The target is a YqcC-like domain-containing protein from Orbaceae, possibly a single domain of it: MNNFNQQFSQLLNDIEQEMQRIGLWQVVPPKPDAFLSEQPFAIDTMHSYQWLQWIFLPRMRAIIDANGDIPRNFSLHPYFEECLKEDMQVIIFLQLIKKLDELVKA

The starting binder is a 122-residue nanobody (VHH): EVQVVESGGGLVQPGGSLRLSCAASGFGSRFGHVLIGWYRQAPGNQHERVAIIDPFGITKYPDSVKGRFTISRDNAKNTGYLQMNSLKSEDTAVYYCATFLLTPSFTLDRYWGQGTQVTVSS

Backbone model:
């Protein structure tokens, strides 16, 4: 695993831990139809934090496990910040998302 | 080309009401999949979001306006609305509509209107 993939993977783990700490991490998945969305971020079938947990994190981890190339052209922080800014518990979570954005731009 | 235009601002007495409109064009069928937000800025202050509505119809408000302001949308008219009730002098600001389109590259495109002045004064 190269250095970028190690840093990216650690950020995914930190994000998961923070989501668990603040109560955003779900035990029961969305209904199967939610995963059939053709919209960016599954915006028509999932909340932002559900898309992160059930689509983005598994997809990125699968790429890392296969030694594939992580996409470098995404920017997640603006969307998550807009969705969650009134929740004071999410400050650390949003900082981790911003770090993820910064890592892929570097 | 995407355009966003606010209307409905004006002068109103404390305790009064106004309804702002946010007319969007250029989204086509994608308008049902944007988020719509209302922001305000008074002189000397930072922008404050006063409402947001997602494609589910889920709304969020800061405590400063909760119970007084209501955001809604009419996707058939490509229009968002902000109903402002029980207005106070501290609600005086320029109000901006913003729409947020998510891209297949997992980025957020923001489209802002020009702003409409709301003045609450006796």
């Amino acid at each position: 695993m190269n250095n970028f993939n190690q840093q990216f993977s650690q950020l995914l783990n930190d994000i998961e831990q923070e989501m668990q700490r603040i109560g955003l991490w779900q035990v029961v998945p969305p209904k199967p139809d939610a995963f059939l969305s053709e919209q960016p971020f599954a915006i028509d079938t999932m909340h932002s934090y559900q898309w992160l947990q059930w689509i983005f994190l598994p997809r990125m981890r699968a790429i890392i496990d296969a030694n594939g190339d992580i996409p470098r052209n995404f920017s997640l922080h603006p969307y998550f910040e807009e969705c969650l800014k009134e929740d004071m518990q999410v400050i650390i979570f949003l900082q981790l998302i911003k770090k993820l954005d910064e890592l892929v731009k570097a | 080309e995407v355009q966003v235009v606010e209307s409905g601002g004006g002068l109103v007495q404390p305790g009064g009401s106004l309804r702002l409109s946010c007319a969007a064009s250029g989204f086509g069928s994608r308008f049902g999949h944007v988020l719509i937000g209302w922001y305000r800025q008074a002189p000397g202050n930072q922008h404050e979001r006063v409402a947001i509505i997602d494609p589910f119809g889920i709304t969020k408000y800061p405590d400063s306006v909760k119970g007084r302001f209501t955001i809604s949308r009419d996707n058939a008219k490509n229009t968002g609305y902000l109903q402002m009730n029980s207005l106070k002098s501290e609600d005086t600001a320029v109000y901006y509509c913003a729409t947020f389109l998510l891209t297949p590259s997992f980025t957020l495109d923001r489209y802002w209107g020009q702003g409409t002045q709301v003045t609450v004064s006796s």

Residues are numbered sequentially along each chain, not by an antibody scheme. The site on the target includes a loop running from Gln39 to His47, a stretch around Phe74 and Ser75, and helical residues such as Trp51, Tyr79 and Glu82. All three of the nanobody's binding loops (CDR1, CDR2 and CDR3) reach this surface, as does part of its framework.

All structures and changes in binding described here are predictions, not measurements. Each candidate makes one mutation in the running best, which is initially the starting binder.

## Candidate 1: His33 to Leu

Problem. His33, in the binder's CDR1, rests against target Gln39. What follows from mutating it to Leu?

Solution. The predicted effect is neutral, and the running best stays. Leu keeps the Gln39 contact and also reaches target Ile43. An uncharged aliphatic side chain can apparently stand in for the ring, though the added contact brings no clear benefit.

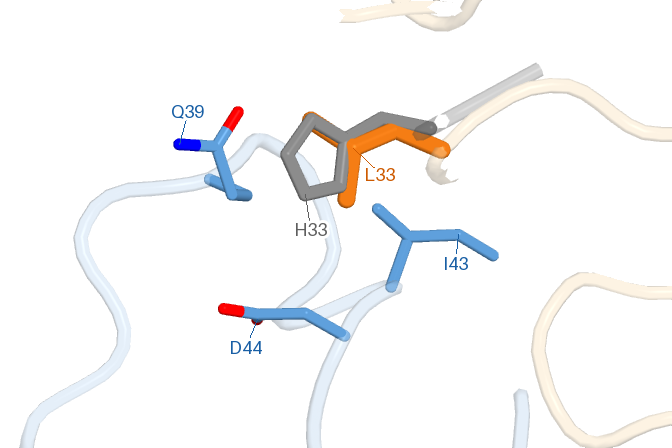
His33 to Leu, with the old side chain in gray, the new one in orange, and target Gln39, Ile43 and Asp44 in blue. Dashes in these pictures mark polar contacts in a single prediction; the discussion ignores those that don't recur across predictions.

## Candidate 2: Phe106 to Val

Problem. Phe106 in CDR3 lies against target Phe41 and Trp51, and its backbone hydrogen-bonds to that of Ser75. How does Val fare here?

Solution. It is computed to be strongly unfavorable and is dropped. The binder no longer has a reliably modelled position on the target. Val is hydrophobic too, but probably too short to reach the two aromatic rings.

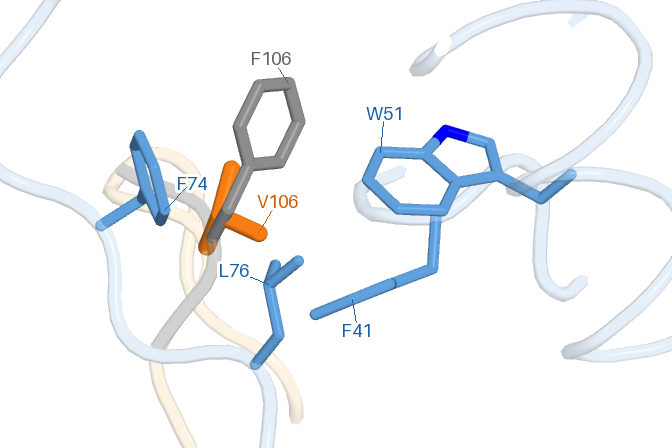
Phe106 to Val, with target Phe41, Trp51, Phe74 and Leu76.

## Candidate 3: Leu35 to Val

Problem. Leu35 in CDR1 only grazes target Ile43, Tyr79 and Cys83. What does shortening it to Val do?

Solution. The predicted effect is strongly negative, so Leu35 stays. No dependable model of the complex emerges, and such light contacts hardly explain the loss. Leu may support neighboring binder residues, or Val's branching near the backbone may fit poorly.

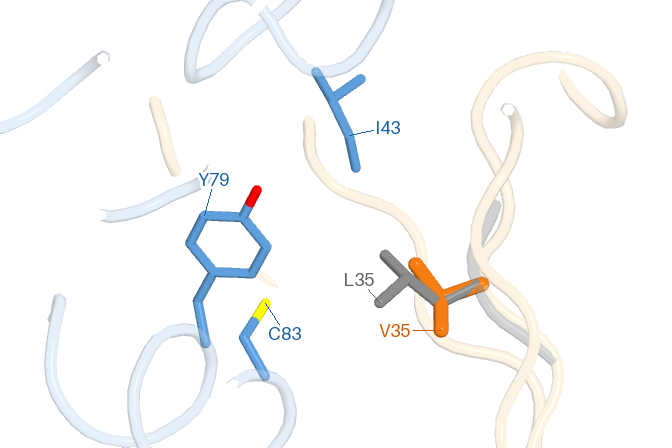
Leu35 to Val, laid onto the earlier design's pose, with target Ile43, Tyr79 and Cys83.

## Candidate 4: His33 to Arg

Problem. Binder His33, which touches target Gln39, is now mutated to Arg. What is the effect?

Solution. Arg is computed to be highly unfavorable and is not kept. The binding arrangement becomes uncertain, leaving no new contacts to read. Since Leu is tolerated, the likely trouble is Arg's length or positive charge rather than the loss of histidine.

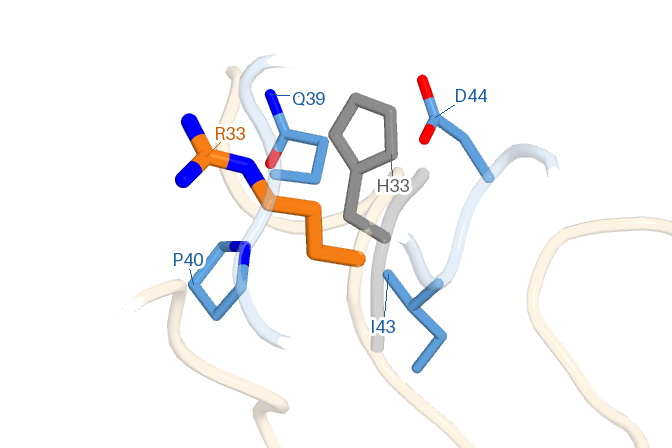
His33 to Arg, laid onto the earlier design's pose, with target Gln39, Pro40, Ile43 and Asp44.

## Candidate 5: Lys60 to Phe

Problem. Lys60 in CDR2 donates a hydrogen bond to the backbone of target Cys83. What happens with Phe in its place?

Solution. A large negative effect is predicted, and Lys60 remains. The candidate cannot be placed on the target with confidence. Phe has no side-chain donor, so it presumably forfeits the bond while putting a rigid ring beside polar backbone.

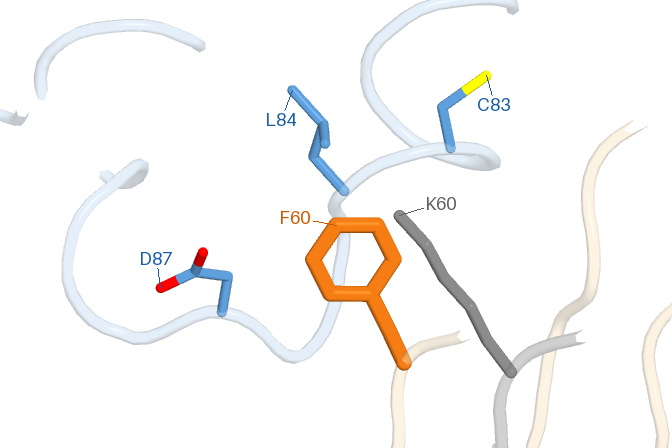
Lys60 to Phe, with target Cys83, Leu84 and Asp87.

## Candidate 6: Thr103 to Ile

Problem. Thr103 in CDR3 makes glancing contact with target Pro40. How does a mutation to Ile compare?

Solution. This candidate is computed to be very unfavorable and is set aside. Its docking is unresolved, and the faint Pro40 contact offers little explanation. Both residues are beta-branched, so Thr's hydroxyl or smaller size may matter to the shape of the loop.

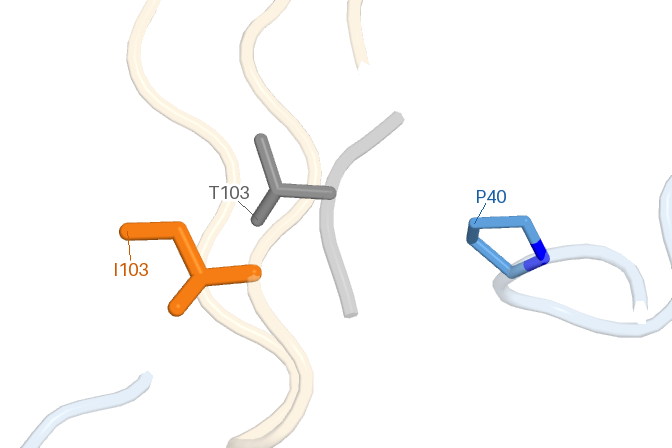
Thr103 to Ile, with target Pro40.

## Candidate 7: Pro55 to Gln

Problem. Pro55 in CDR2 sits against target Ile43. What does Gln do at this position?

Solution. The predicted effect is strongly positive, and this candidate becomes the running best. Gln55 still touches Ile43 and now hydrogen-bonds to its backbone. Nearby, binder His33 gains a hydrogen bond to target Gln39 and contact with Ile43, while binder Phe56 reaches target His47. Loops often leave backbone groups available for pairing, and the Gln amide, unlike the proline ring, can use one. That anchor plausibly settles the binder along the whole target loop.

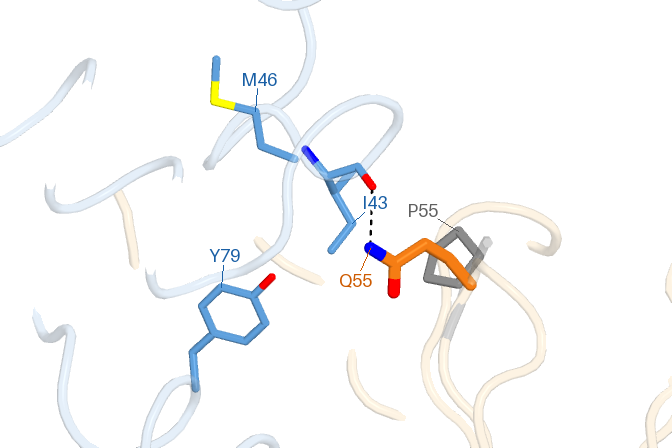
Pro55 to Gln, with target Ile43, Met46 and Tyr79.

## Candidate 8: Ser105 to Gly

Problem. Ser105 in CDR3 brushes target Asn73 and Phe74. What comes of removing its side chain with Gly?

Solution. Gly is computed to be unfavorable, so Ser105 stays. The same faint contacts persist and do not explain the result. Glycine may make CDR3 more flexible and so costlier to hold in its bound shape.

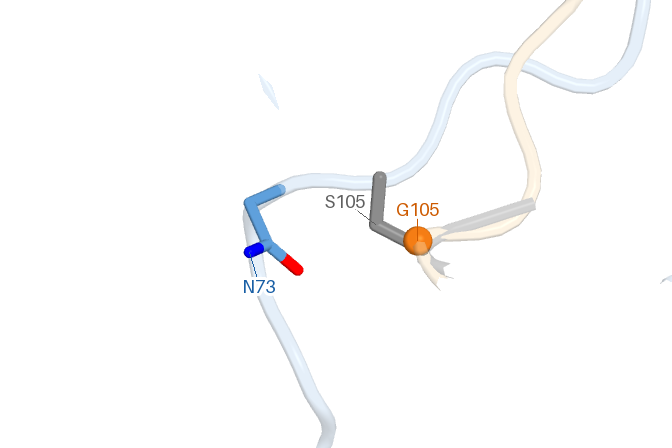
Ser105 to Gly, with target Asn73.

## Candidate 9: Arg110 to Leu

Problem. Arg110 in CDR3 lies against target Glu82 and forms a salt bridge with it. How does Leu perform?

Solution. The predicted effect is large and negative, and Arg110 is retained. Leu makes no lasting contact with the target, although binder Leu35 and Leu108 gain contact with target Tyr79, and binder Phe106 with target Phe74. The lost salt bridge may contribute in this particular design, or Leu may shift CDR3; the contacts do not settle the cause.

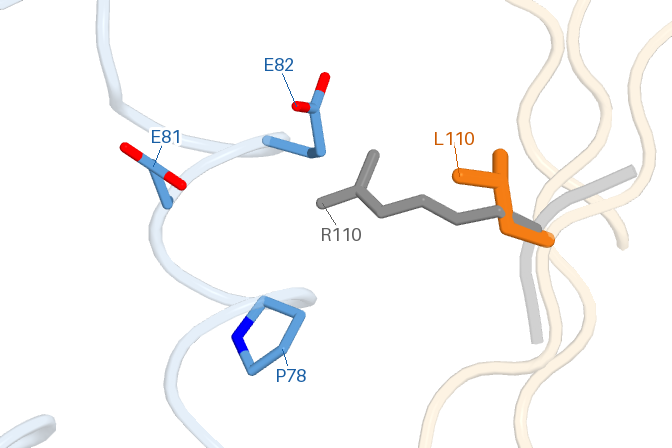
Arg110 to Leu, with target Pro78, Glu81 and Glu82.

## Candidate 10: Ser105 to Thr

Problem. Binder Ser105, just within reach of target Asn73 and Phe74, becomes Thr. What does the added methyl group do?

Solution. Essentially no change is predicted, and the running best stands. Thr touches the same two residues just as lightly. Taken with the Gly result, this suggests that either small polar side chain restrains the loop adequately.

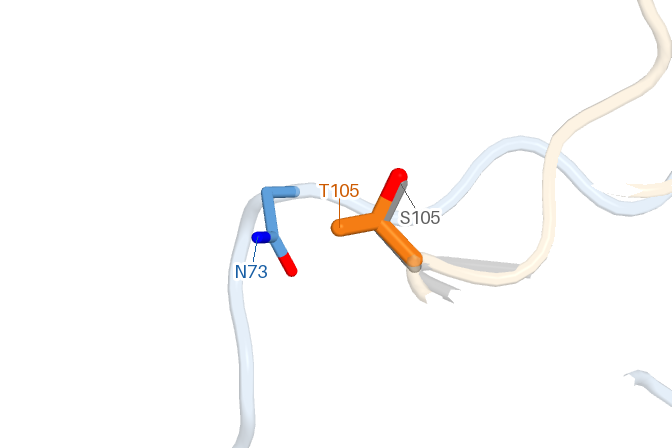
Ser105 to Thr, with target Asn73.

## Candidate 11: Leu102 to Val

Problem. Leu102 in CDR3 nestles among target Phe41, Ile43 and Tyr79. What is the effect of the shorter Val?

Solution. The mutation is computed to be strongly favorable and joins Gln55 in the running best. Val keeps those partners and adds target Pro40. Elsewhere, binder Tyr39 gains a hydrogen bond to target Lys85 and binder Leu108 meets target Tyr79, while binder His33 loses its hydrogen bond to target Gln39. A more compact hydrophobic residue probably lets the two surfaces fit together more closely.

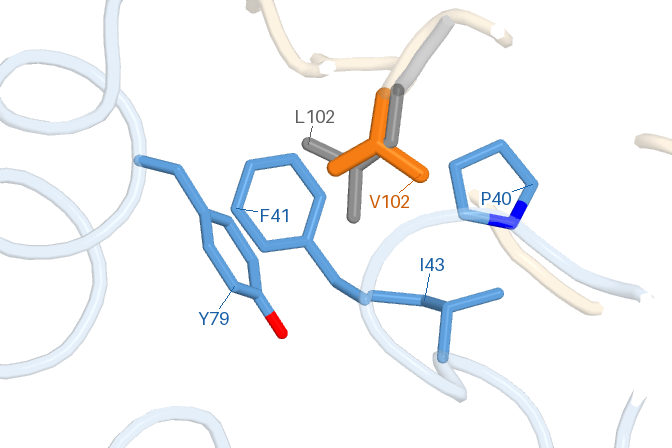
Leu102 to Val, with target Pro40, Phe41, Ile43 and Tyr79.

## Candidate 12: Phe56 to Leu

Problem. The binder's Phe56, in CDR2, lies along target Asp44, Thr45, Met46 and His47. What happens when it becomes Leu?

Solution. A strongly negative effect is predicted, so Phe stays. Leu only skims Asp44, and binder His33 loses contact with target Ile43 while regaining its hydrogen bond to Gln39. The broad, flat ring seems to cover this stretch of loop in a way Leu cannot.

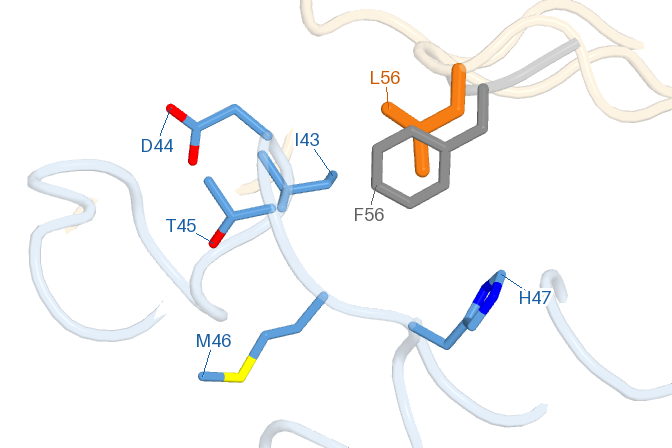
Binder Phe56 to Leu, with target Ile43, Asp44, Thr45, Met46 and His47.

## Candidate 13: Val102 to Pro

Problem. Binder Val102 contacts target Pro40, Phe41, Ile43 and Tyr79. How does the similarly sized Pro compare?

Solution. Pro is computed to be unfavorable, and Val102 is carried on. The contact with target Pro40 disappears while the others remain. Leu lacks that contact too, so Val's branched shape may suit this patch especially well. Proline's constrained backbone could add to the cost.

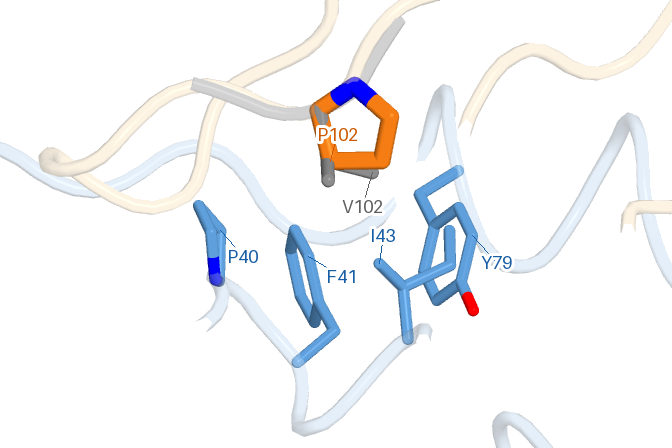
Val102 to Pro, with target Pro40, Phe41, Ile43 and Tyr79.

## Candidate 14: Phe106 to Trp

Problem. Binder Phe106 now touches target Pro40, Phe41 and Trp51, and keeps its backbone hydrogen bond with Ser75. What does the larger Trp do?

Solution. The predicted effect is positive, and Trp106 enters the running best. It retains Phe41, Trp51 and the Ser75 bond, gives up Pro40, and extends to the target's Phe56, Met60 and Phe74. Together with the Val result, this points to a roomy hydrophobic pocket that the indole ring fills more completely.

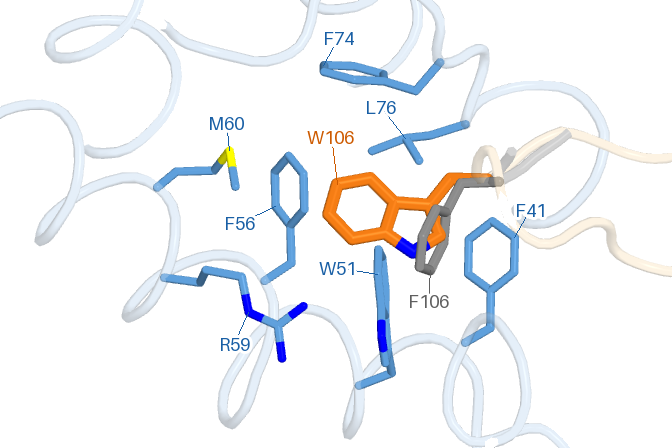
Phe106 to Trp, with target Phe41, Trp51, Phe56, Arg59, Met60, Phe74 and Leu76.

## Candidate 15: His33 to Phe

Problem. In the running best, His33 hydrogen-bonds to target Gln39 and lies against Gln39, Ile43 and Asp44. What follows from a mutation to Phe?

Solution. The swap is computed to be neutral, and His33 stays. Phe preserves the packing without the hydrogen bond, which suggests that the bond adds little overall. As with Leu, an uncharged side chain of moderate bulk appears sufficient.

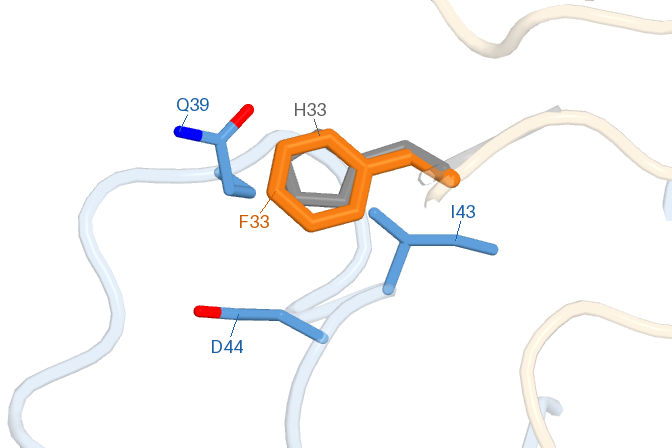
His33 to Phe, with target Gln39, Ile43 and Asp44.

## Candidate 16: Arg110 to Val

Problem. Binder Arg110 still forms its salt bridge with target Glu82. How does Val fare in its place?

Solution. The predicted effect is negligible, and the running best keeps Arg110. Val has no persistent target contact, so the salt bridge appears dispensable here. The contrast with Leu could reflect Val's backbone preferences, or support from Val102 and Trp106, which the Leu candidate lacks. These candidates cannot separate the two explanations.

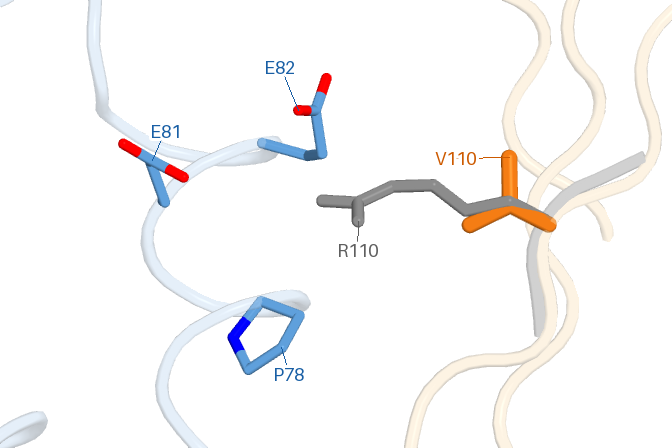
Arg110 to Val, with target Pro78, Glu81 and Glu82.

## Candidate 17: Pro104 to Met

Problem. Pro104 in CDR3 leans on target Pro40. What is the effect of the longer, more flexible Met?

Solution. Computed binding is about the same, so Pro104 remains. Met touches Pro40 as well and finds no new partner. This contact seems not to depend on the binder's proline ring.

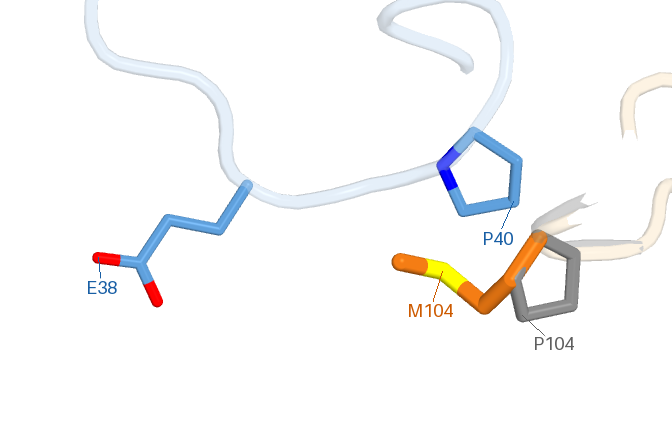
Pro104 to Met, with target Glu38 and Pro40.

## Candidate 18: Ser105 to Thr

Problem. Binder Ser105 still only grazes target Asn73 and Phe74. What does Thr do now that Val102 and Trp106 are present?

Solution. Once again the predicted effect is neutral, and Ser105 is kept. Thr sits more firmly against Asn73, but this small contact with a polar residue apparently adds little.

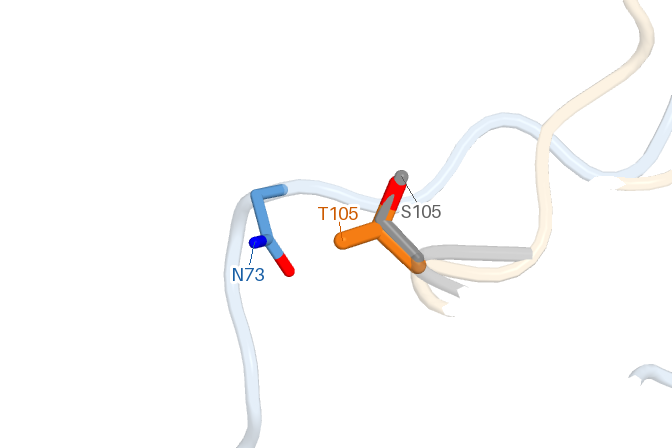
Ser105 to Thr, shown beside target Asn73.

## What the predictions favor

The overall best is candidate 14, which carries Pro55 to Gln, Leu102 to Val and Phe106 to Trp. Together these are computed to be strongly favorable relative to the start, and the interface is modelled with confidence.

Its sequence is: EVQVVESGGGLVQPGGSLRLSCAASGFGSRFGHVLIGWYRQAPGNQHERVAIIDQFGITKYPDSVKGRFTISRDNAKNTGYLQMNSLKSEDTAVYYCATFLVTPSWTLDRYWGQGTQVTVSS

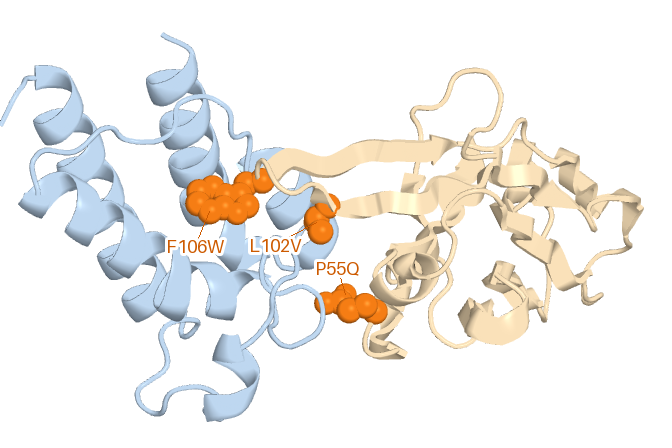
The whole final complex, with the target in pale blue, the binder in pale orange, and binder Gln55, Val102 and Trp106 as orange spheres.

Against this target, the predictions favor hydrophobic side chains sized to their sites. Binder position 106 does best with a large aromatic, Trp, reaching toward target Trp51, Phe56 and Met60. Position 102 prefers compact, branched Val against target Pro40, Phe41, Ile43 and Tyr79. Along the target loop from Ile43 to His47, the favored pairing is binder Gln55, bonded to the backbone, beside an aromatic ring at 56.

The favored design also keeps binder Lys60 bonded to the backbone of target Cys83, and surrounds target Glu82 with binder Tyr39, Arg49, Ile52, Phe100 and Arg110. Of that group around Glu82, only Arg110 is tested, with mixed results, so keeping it is the cautious choice.

The models allow Leu or Phe at binder position 33, Met at 104 and Thr at 105, without rewarding them. They argue against smaller aliphatic residues at 56 and 106, Arg at 33, Phe at 60, Pro at 102, Gly at 105 and Leu at 110. They also favor keeping Leu35 and Thr103, where even modest mutations carry a large predicted cost despite little contact with the target.